The target was a prepilin-type cleavage/methylation domain-containing protein from Clostridium perfringens, possibly represented here by a single domain. The site comprised strands bearing both charged and nonpolar side chains, their adjoining loops and part of a helix. The binder was an antibody Fv. All structures and binding effects described here were computed, and none is an experimental measurement.

Target sequence: YVTLDKTSNQIDFQREAKAIMNYFTESSMEASKISSIKIDNSKDSIDLTRNSTTVGLGKGDNISITFDNDELDNNIKTTFRLENEVLYYKKDNKEEFQIGQFVKDIEFNALPSGKNFNTANSIEVKIEFDTKNATPYEVSNILTFRNKK

Starting antibody: VH: QVQLQESGPGLVKPSETLSLTCTVSGGSISSSDYFWGWIRQPPGKGLEWIGSIFQNILTYYNPSLKSRVTISVDTSKNQFSLKMNSMTAADTAVYYCARDLQKLEGGMRYTGPPSPEYWGQGTLVTVSS VL: QSALTQPPSVSGAPGQRVAISCTGSSANIGRRSYVHWYQQLPRTAPKLLIYGNNQRPSGVPDRFSGSQSGTSASLVITGLQPEDEADYFCQSRKVLSPNRVFGTGTKVTVL

Structure prediction before any mutation:
């Protein structure tokens, strides 16, 4: 007789979501823009001026997004990379490390509605967690670029 | 308890613009917890989602209607509104406003299991000359 | 945007089991989608009955159940009661998508 604790898994996803979103919030507070979005191991970013206002993993293998501050005296970059349900974080030249797991997909939406990623003042980040056979667990947040002129 | 009430004209002439307002009571339209939406139901037919809005910064529209629909918020009156241009007889329907089923916690939106459903009573809009 | 397909009507005697199908394309129902069900009593707004394929909100009797497989979903009512006579609508949404697609509706008649 084996009992599975589904309640513990739900609490863990809420904690995972909170921790991940804190990293995104801190990155947006330091940033002035998005400088790169890469999909499926592409070496080049998508065109931030011509793509849709929404981008996510979709059917791909991975996605990454880079927050940047283009002021000459404070050129800080942070990169979030999703691969194999693990979300990685890298700040500047420091070592990349894991900040979350069980992340099935992540989607970014340029804001206000109608902006592209080059002109955006904010982004919406949406995260789907891998709940296996349970009800899907999704979170989203709006991240404002504190240093956008 | 949150309550929603639609108001606006019951008759619209073809090619004119529909303007409906939803008044929210028992809660705040400015809440960081909810989207607010419009849904319609032609007589004897199914439901069609029109669009949803979060505060004044994020609006989603049904792609098939997007070219002629605008949803907006008036925080001073605790209201949100629907404008739909170029009305035709096919647009005759009961129009509902609703609070989005999603719940937020700590400023994060959870798009999984919905919160309790809140719909207005609906208002019939007829498009006729 | 195509509506989800439901039978126009089903009927049953009190105490019987009825099932309502909801079928879409893979663009509307499939992996990584939610299907919700609404009950609409005459001259009232729809009420949420089942969410997330198979979850019941508080206050919904356990004789209502939902499931989703492939491009189809199903609402099952067991122990049919006279107050269950209503229109029933399915609604789908893909994970992360804001778009919501409703079904054509099914009238349940209690004989």
């Amino acid at each position: 007789y084996v009992t599975l604790d589904k309640t513990s898994n739900q609490i863990d996803f809420q904690r995972e979501a909170k921790a991940i979103m804190n990293y995104f919030t801190e990155s947006s507070m330091e940033a002035s823009k998005i400088s790169s979005i890469k999909i499926d191991n592409s070496k080049d970013s998508i065109d931030l001026t011509r793509n849709s206002t929404t981008v996510g993993l979709g059917k791909g293998d991975n996605i990454s997004i880079t927050f940047d501050n283009d002021e000459l005296d404070n050129n800080i970059k942070t990169t979030f990379r999703l691969e194999n349900e693990v979300l990685y974080y890298k700040k500047d030249n420091k070592e990349e490390f894991q900040i979350g797991q069980f992340v099935k997909d992540i989607e970014f939406n340029a804001l206000p509605s109608g902006k592209n990623f080059n002109t955006a003042n904010s982004i919406e980040v949406k995260i789907e967690f891998d709940t296996k056979n349970a009800t899907p667990y999704e979170v989203s947040n709006i991240l404002t670029f504190r240093n956008k002129k | 308890q949150v309550q929603l009430q639609e108001s606006g004209p019951g008759l619209v002439k073809p090619s004119e613009t529909l303007s409906l307002t939803c008044t929210v009571s028992g809660g705040s339209i400015s809440s960081s917890d909810y989207f607010w939406g419009w849904i319609r139901q032609p007589p004897g037919k199914g439901l069609e989602w029109i669009g949803s809005i979060f505060q004044n910064i994020l609006t989603y529209y049904n792609p098939s209607l997007k070219s002629r629909v605008t949803i907006s918020v008036d925080t001073s009156k605790n209201q949100f509104s629907l404008k739909m241009n170029s009305m035709t007889a096919a647009d005759t329907a009961v129009y509902y406003c609703a609070r989005d089923l999603q719940k937020l916690e700590g400023g994060m939106r959870y798009t999984g299991p919905p919160s309790p459903e809140y719909w207005g009573q609906g208002t019939l809009v007829t498009v006729s000359s | 945007q195509s509506a989800l397909t439901q039978p126009p009507s089903v009927s049953g005697a009190p105490g019987q089991r009825v099932a309502i199908s909801c079928t879409g394309s893979s663009a509307n129902i499939g992996r990584r989608s939610y299907v919700h069900w609404y009950q609409q009593l005459p001259r009232t707004a729809p009420k949420l009955l089942i969410y997330g394929n198979n979850q019941r909100p508080s206050g919904v009797p356990d004789r209502f159940s939902g499931s989703q497989s492939g491009t189809s979903a199903s609402l099952v009512i067991t122990g049919l009661q006279p107050e269950d006579e209503a229109d029933y609508f399915c609604q789908s949404r893909k994970v992360l998508s804001p778009n919501r697609v409703f079904g054509t509706g099914t009238k349940v008649t209690v004989l």

Numbering is sequential along each chain. Antibody residues are labeled heavy or light, and unlabeled residues belong to the target. Each variant was built on and compared with the baseline, the best design up to that point, beginning with the starting antibody.

With light R93Q, predicted binding was far weaker. Light Arg93, in CDR-L3, had formed a salt bridge with Glu138, which a neutral glutamine cannot do. The variant yielded no reliable pose, so the importance of that charge pair was only an inference.

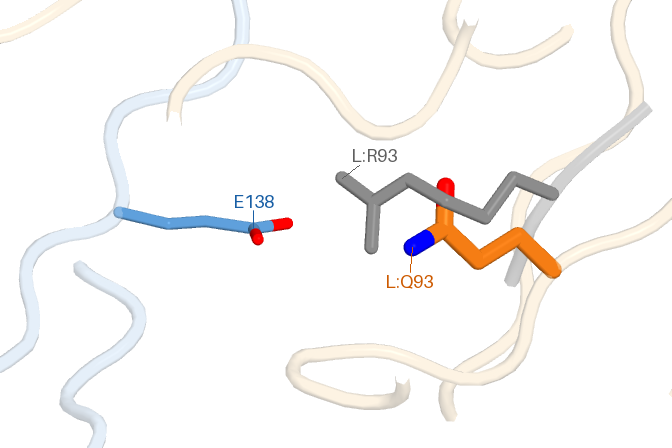
Light R93Q is shown near Glu138, with the old side chain in gray, the new one in orange and target residues in blue. Each close-up shows one of several predicted models, with close polar atoms joined by dashes; the text follows the consensus of the predictions, so the two can differ.

Light L96W was predicted to be severely damaging. In CDR-L3, light Leu96 had rested against Asp105, Glu107, Lys126, Glu128 and Glu138, with backbone hydrogen bonds to Lys126 and Glu138. The tryptophan variant could not be placed with confidence, possibly because its ring was too large for this closely surrounded position.

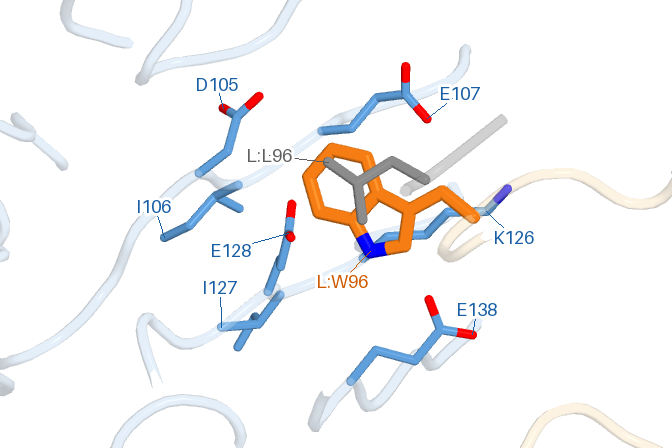
Light L96W is shown with Asp105, Glu107, Lys126, Glu128 and Glu138.

Heavy T111G came out far ahead in the prediction and became the baseline. Heavy Thr111, in CDR-H3, had paired backbone to backbone with Glu138, while its side chain packed and hydrogen-bonded against the same residue. Glycine kept only the backbone pairing. Fewer contacts did not explain the gain, but removing a branched side chain may have relieved crowding.

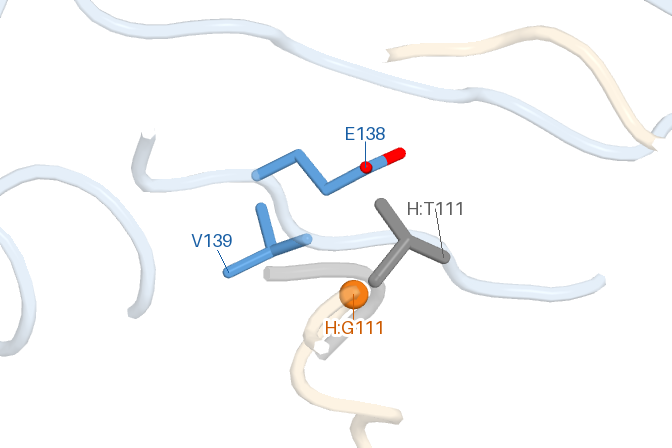
Heavy T111G is shown beside Glu138 and Val139.

The combination of light Y34H and light R93T was computed to be highly unfavorable, and gave no dependable pose. Light Tyr34, in CDR-L1, had packed against Pro136 and Glu138 and hydrogen-bonded to the latter, the salt-bridge partner of light Arg93. Both edits thus altered the surroundings of one glutamate, and their effects could not be separated.

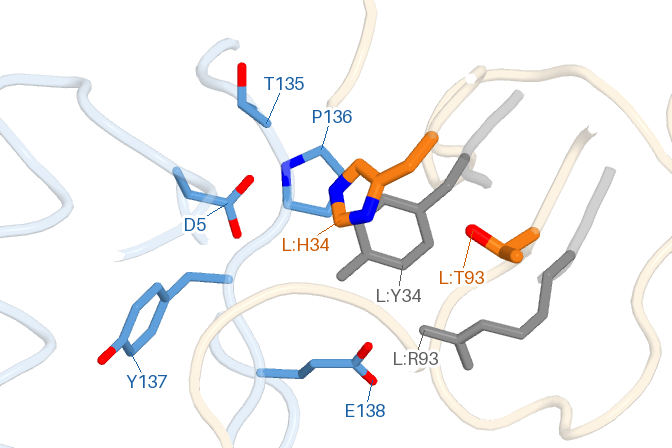
Light Y34H and light R93T are shown near Pro136, Tyr137 and Glu138.

A variant carrying heavy F54L and heavy T59I, both in CDR-H2, was predicted to bind more tightly and replaced the baseline. Heavy Leu54 only grazed Ile142, against which the phenylalanine had packed. Heavy Ile59 kept the backbone hydrogen bond to Ser113 and added packing there, while heavy Leu58 gained contact with Glu124. The loop may have settled more snugly, although neither edit could be credited alone.

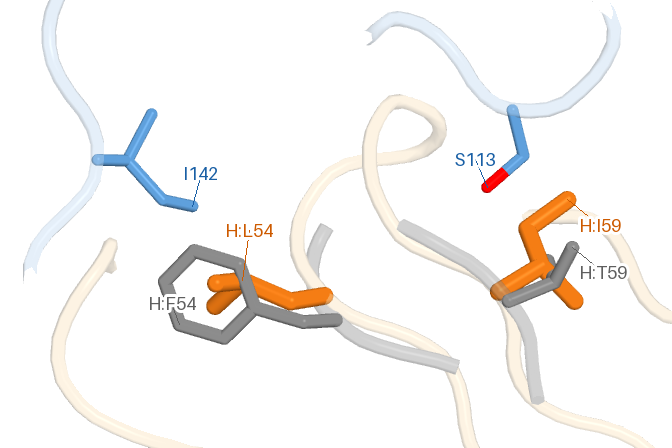
Heavy T59I and heavy F54L are shown with Ser113 and Ile142.

Predicted binding was much weaker when heavy R109N, light R31Y and light R32Y were combined, and no trustworthy pose emerged. Heavy Arg109, in CDR-H3, had paired with the backbone of Ser140. In CDR-L1, light Arg31 had only brushed Asn133 and Pro136, whereas light Arg32 had packed against Lys104 and formed a salt bridge with Glu128. Removing so much positive charge plausibly suited the acidic residues of the site poorly.

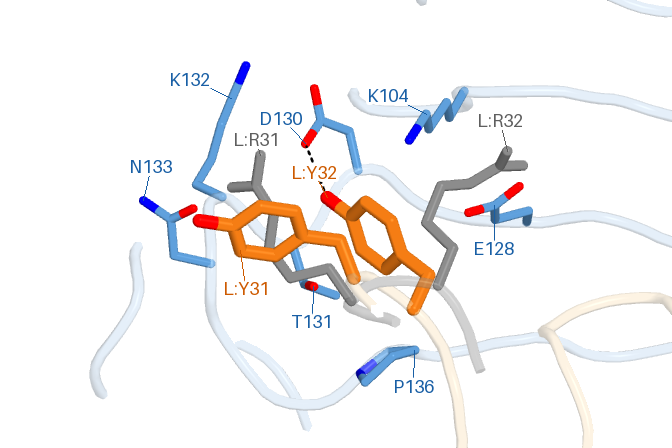
Light R32Y and light R31Y are shown near Lys104, Glu128, Asn133 and Pro136.

Heavy R109G, heavy G111R and light V95L together fell far behind in the prediction, leaving the pose uncertain. The heavy positions had paired with the backbones of Ser140 and Glu138, and light Val95, in CDR-L3, had nestled against Glu128, Pro136 and Glu138. Added loop flexibility or extra bulk near Glu138 could each have been responsible.

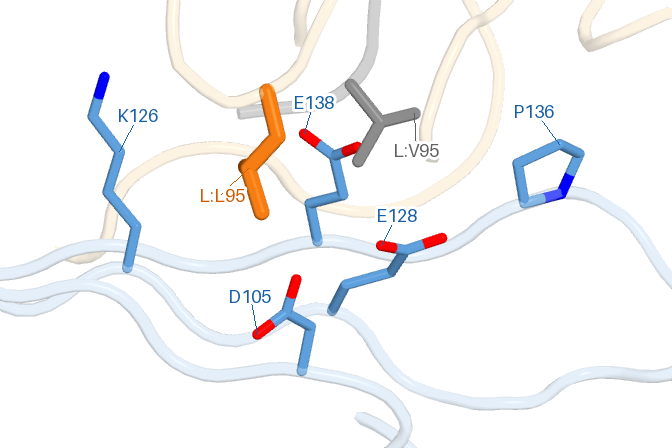
Light V95L is shown with Glu128, Pro136 and Glu138.

Heavy Y60K, heavy Y110Q and heavy P114E were jointly predicted to be advantageous and were carried forward. In CDR-H2, heavy Lys60 exchanged the tyrosine's hydrogen bonds to Glu124 and Lys126 for a salt bridge with Glu124. In CDR-H3, heavy Gln110 made only glancing contacts where the tyrosine had packed against Gln14, Tyr137 and Val139, and heavy position 114 had no persistent contact before or after. Elsewhere, heavy Leu54 packed against Ile142 and the heavy Gly106 backbone hydrogen-bonded to Lys18, although light Arg93 now lay near the like-charged Lys126. The new salt bridge was a plausible contributor, but was not tested alone.

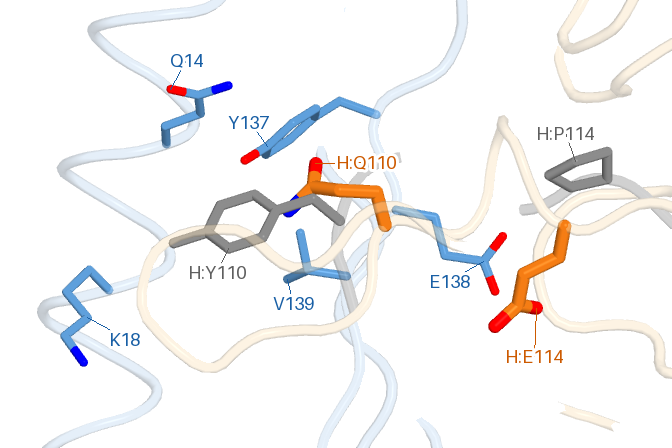
Heavy Y110Q and heavy P114E are shown with Gln14, Lys18, Tyr137, Glu138 and Val139.

Heavy G111A was predicted to be tolerated, with essentially no change, and glycine was retained. Alanine preserved the backbone pairing with Glu138 and packed against it, and light Tyr34 gained a hydrogen bond to that residue. There was apparently room for a methyl group, but no advantage in it.

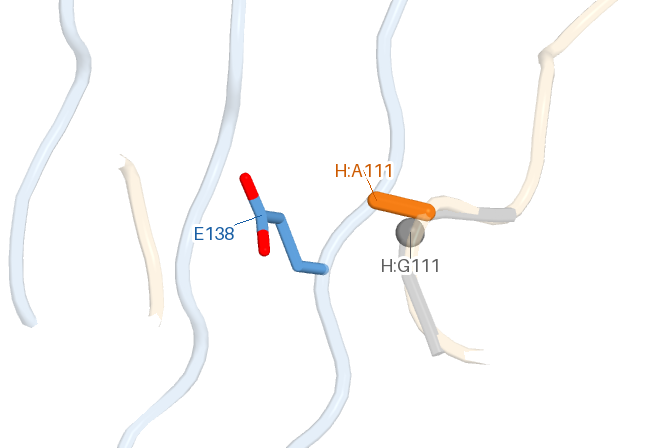
Heavy G111A is shown beside Glu138.

With heavy I57T and heavy P113Y, the antibody was predicted to bind more weakly. In CDR-H2, heavy Thr57 kept the backbone hydrogen bonds to Ser113 but lost the isoleucine's packing against Pro112 and Ile142. Heavy position 113, in CDR-H3, made no lasting contact as either residue. Heavy Gln110 and light Tyr34 picked up packing, but hydrogen bonds from light Tyr34 to the Glu138 backbone and from the light Leu96 backbone to Lys126 disappeared. Either reduced CDR-H2 packing or a reshaped CDR-H3 could have contributed.

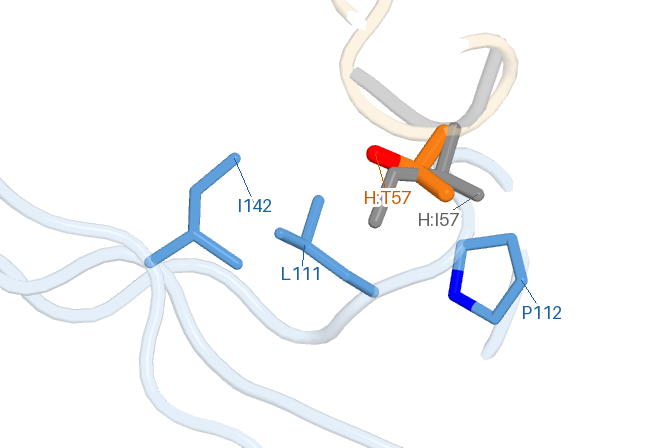
Heavy I57T is shown near Leu111, Pro112 and Ile142.

The pairing of heavy I59N with heavy M108Y was computed to be unfavorable. Heavy Asn59 contacted Ser113 much as isoleucine had. In CDR-H3, heavy Tyr108 retained the methionine's packing against Ala17, Lys18, Met21 and Val139, reached Asn141 and hydrogen-bonded to the Gln14 backbone. Despite further gains elsewhere, heavy Gly106 lost its bond to Lys18 and light Leu96 its packing against Glu107. The contacts offered no clear explanation, though a rigid ring may fit the helix less well than flexible methionine.

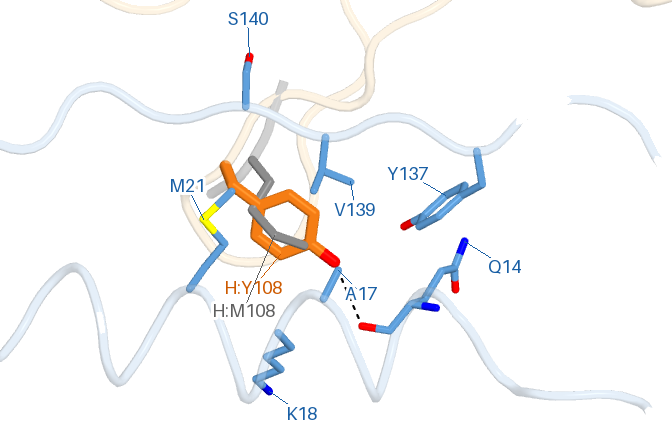
Heavy M108Y is shown with Gln14, Ala17, Lys18, Met21 and Val139.

Light V95K made predicted binding far weaker. The lysine held no stable contact where valine had packed against Glu128, Pro136 and Glu138, and the pose shifted. New salt bridges joined heavy Glu114 to Lys126 and light Arg32 to Asp105, but heavy Ile57 lost contacts with Pro112, Ser113 and Ile142. Despite the neighboring glutamates, this position appeared to need compact nonpolar packing more than a complementary charge.

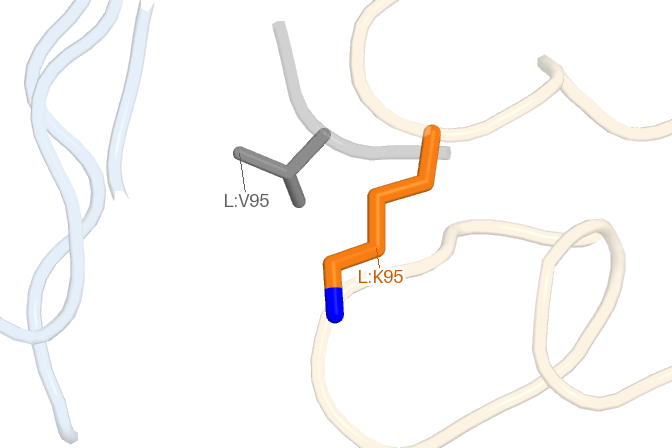
Light V95K is shown with the old binder laid onto the new pose and no target residue close enough to be drawn.

On its own, light R32Y was predicted to be very damaging. Tyrosine still packed against Lys104, and added contact with Pro136 and a hydrogen bond to Asp130, but the salt bridge with Glu128 was gone. Light Tyr34 and light Leu96 also lost hydrogen bonds to Glu138. The arginine's charge therefore seemed important, and this edit could have accounted for much of the decline in the earlier combination containing it.

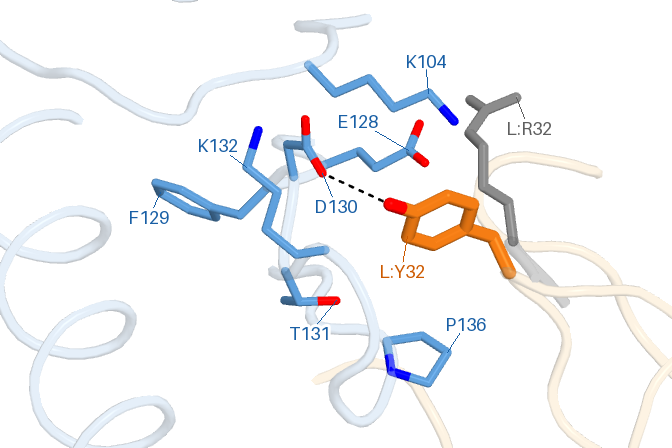
Light R32Y is shown with Lys104, Glu128, Asp130 and Pro136.

Heavy G111D came out behind in the prediction. Aspartate kept the backbone pairing with Glu138 and added a salt bridge with Lys126 and a hydrogen bond to Ser140, while heavy Arg109 gained a salt bridge with Glu124. However, the new carboxylate sat close to Glu124 and Glu138, and light Tyr34 and light Val95 each lost a contact with Glu138. Repulsion and crowding probably outweighed the gains, consistent with glycine and alanine faring best here.

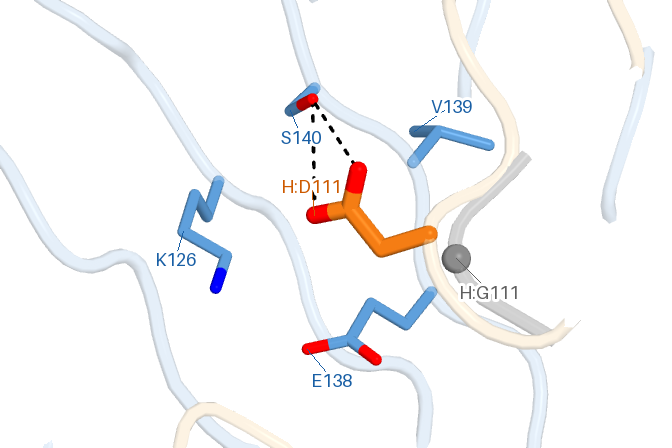
Heavy G111D is shown with Lys126, Glu138, Val139 and Ser140.

Predicted binding was much weaker with light L96Y. Tyrosine hydrogen-bonded to Asp105 and Glu128 and packed against them and Glu107, but gave up the leucine's packing and backbone hydrogen bonds with Lys126 and Glu138. Light Tyr34 also lost its bond to the Glu138 backbone. Together with the tryptophan variant, this suggested that a large ring kept CDR-L3 from seating properly.

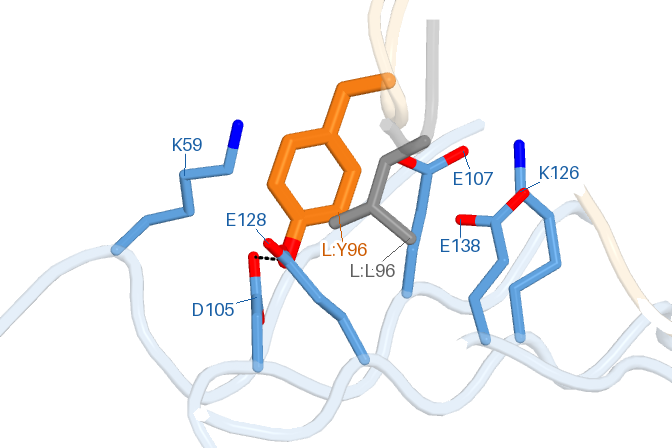
Light L96Y is shown with Asp105, Glu107, Lys126, Glu128 and Glu138.

Heavy I57T combined with light N54D left predicted binding about the same, and the baseline stood. Heavy Thr57 again kept the backbone bonds to Ser113 while losing packing against Pro112 and Ile142. Light position 54, in CDR-L2, had no consistent target contact in either form. Unless the aspartate compensated, that packing was dispensable, which pointed tentatively to heavy P113Y as the cause of the earlier decline.

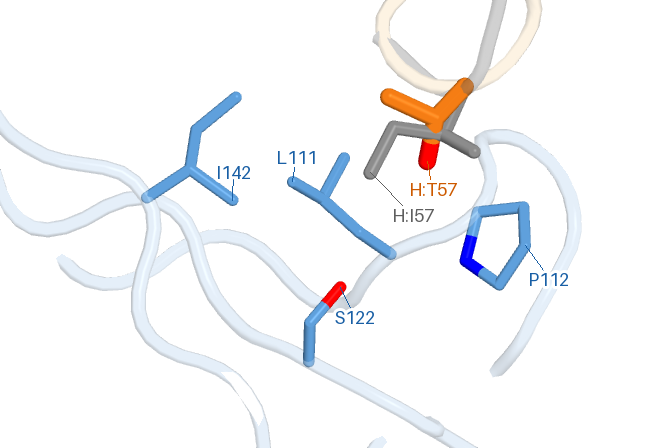
Heavy I57T is shown with Leu111, Pro112, Ser122 and Ile142.

Heavy R109I with light R93H was computed to be strongly unfavorable and produced no credible pose. Heavy Arg109 had packed and backbone-paired with Ser140, and light Arg93 had maintained its salt bridge with Glu138 despite the nearby Lys126. A mostly neutral histidine would replace that charge poorly, as would glutamine or threonine, but the share due to each edit remained unknown.

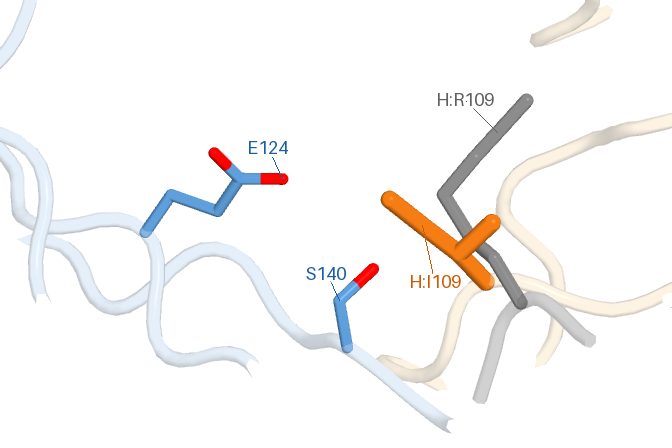
Heavy R109I is shown near Glu124 and Ser140.

The best design overall carried heavy F54L, T59I, Y60K, Y110Q, T111G and P114E, with the light chain unchanged. It was predicted to bind far more tightly than the starting antibody, and its interface was modeled with confidence.

Final antibody: VH: QVQLQESGPGLVKPSETLSLTCTVSGGSISSSDYFWGWIRQPPGKGLEWIGSILQNILIKYNPSLKSRVTISVDTSKNQFSLKMNSMTAADTAVYYCARDLQKLEGGMRQGGPESPEYWGQGTLVTVSS VL: QSALTQPPSVSGAPGQRVAISCTGSSANIGRRSYVHWYQQLPRTAPKLLIYGNNQRPSGVPDRFSGSQSGTSASLVITGLQPEDEADYFCQSRKVLSPNRVFGTGTKVTVL

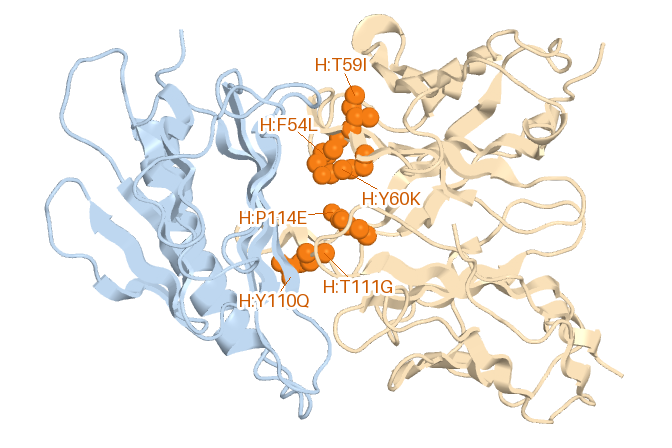
The whole final complex is shown with the target in pale blue, the binder in pale orange and side chains that differ from the start as orange spheres.

The predictions favored a binder organized around Glu138 and the neighboring acidic residues. They favored arginine at light 93 and light 32, paired with Glu138 and Glu128, and moderately sized aliphatic side chains at light Val95 and Leu96. CDR-H3 fared best with glycine or alanine at heavy 111, pairing with the Glu138 backbone. Heavy Arg109 at Ser140, heavy Met108 against the helix and light Tyr34 at Pro136 and Glu138 appeared worth keeping, although each was altered only alongside other edits. CDR-H2 was more permissive, with backbone bonds to Ser113, aliphatic packing around Leu111 and Ile142, and heavy Lys60 opposite Glu124 in the best design. The predictions disfavored neutralizing light Arg32 or Arg93, large rings at light 96, lysine at light 95, and branched or acidic side chains at heavy 111. New side-chain contacts generally failed to improve predicted binding when they disturbed the packing and backbone hydrogen bonds around Glu138.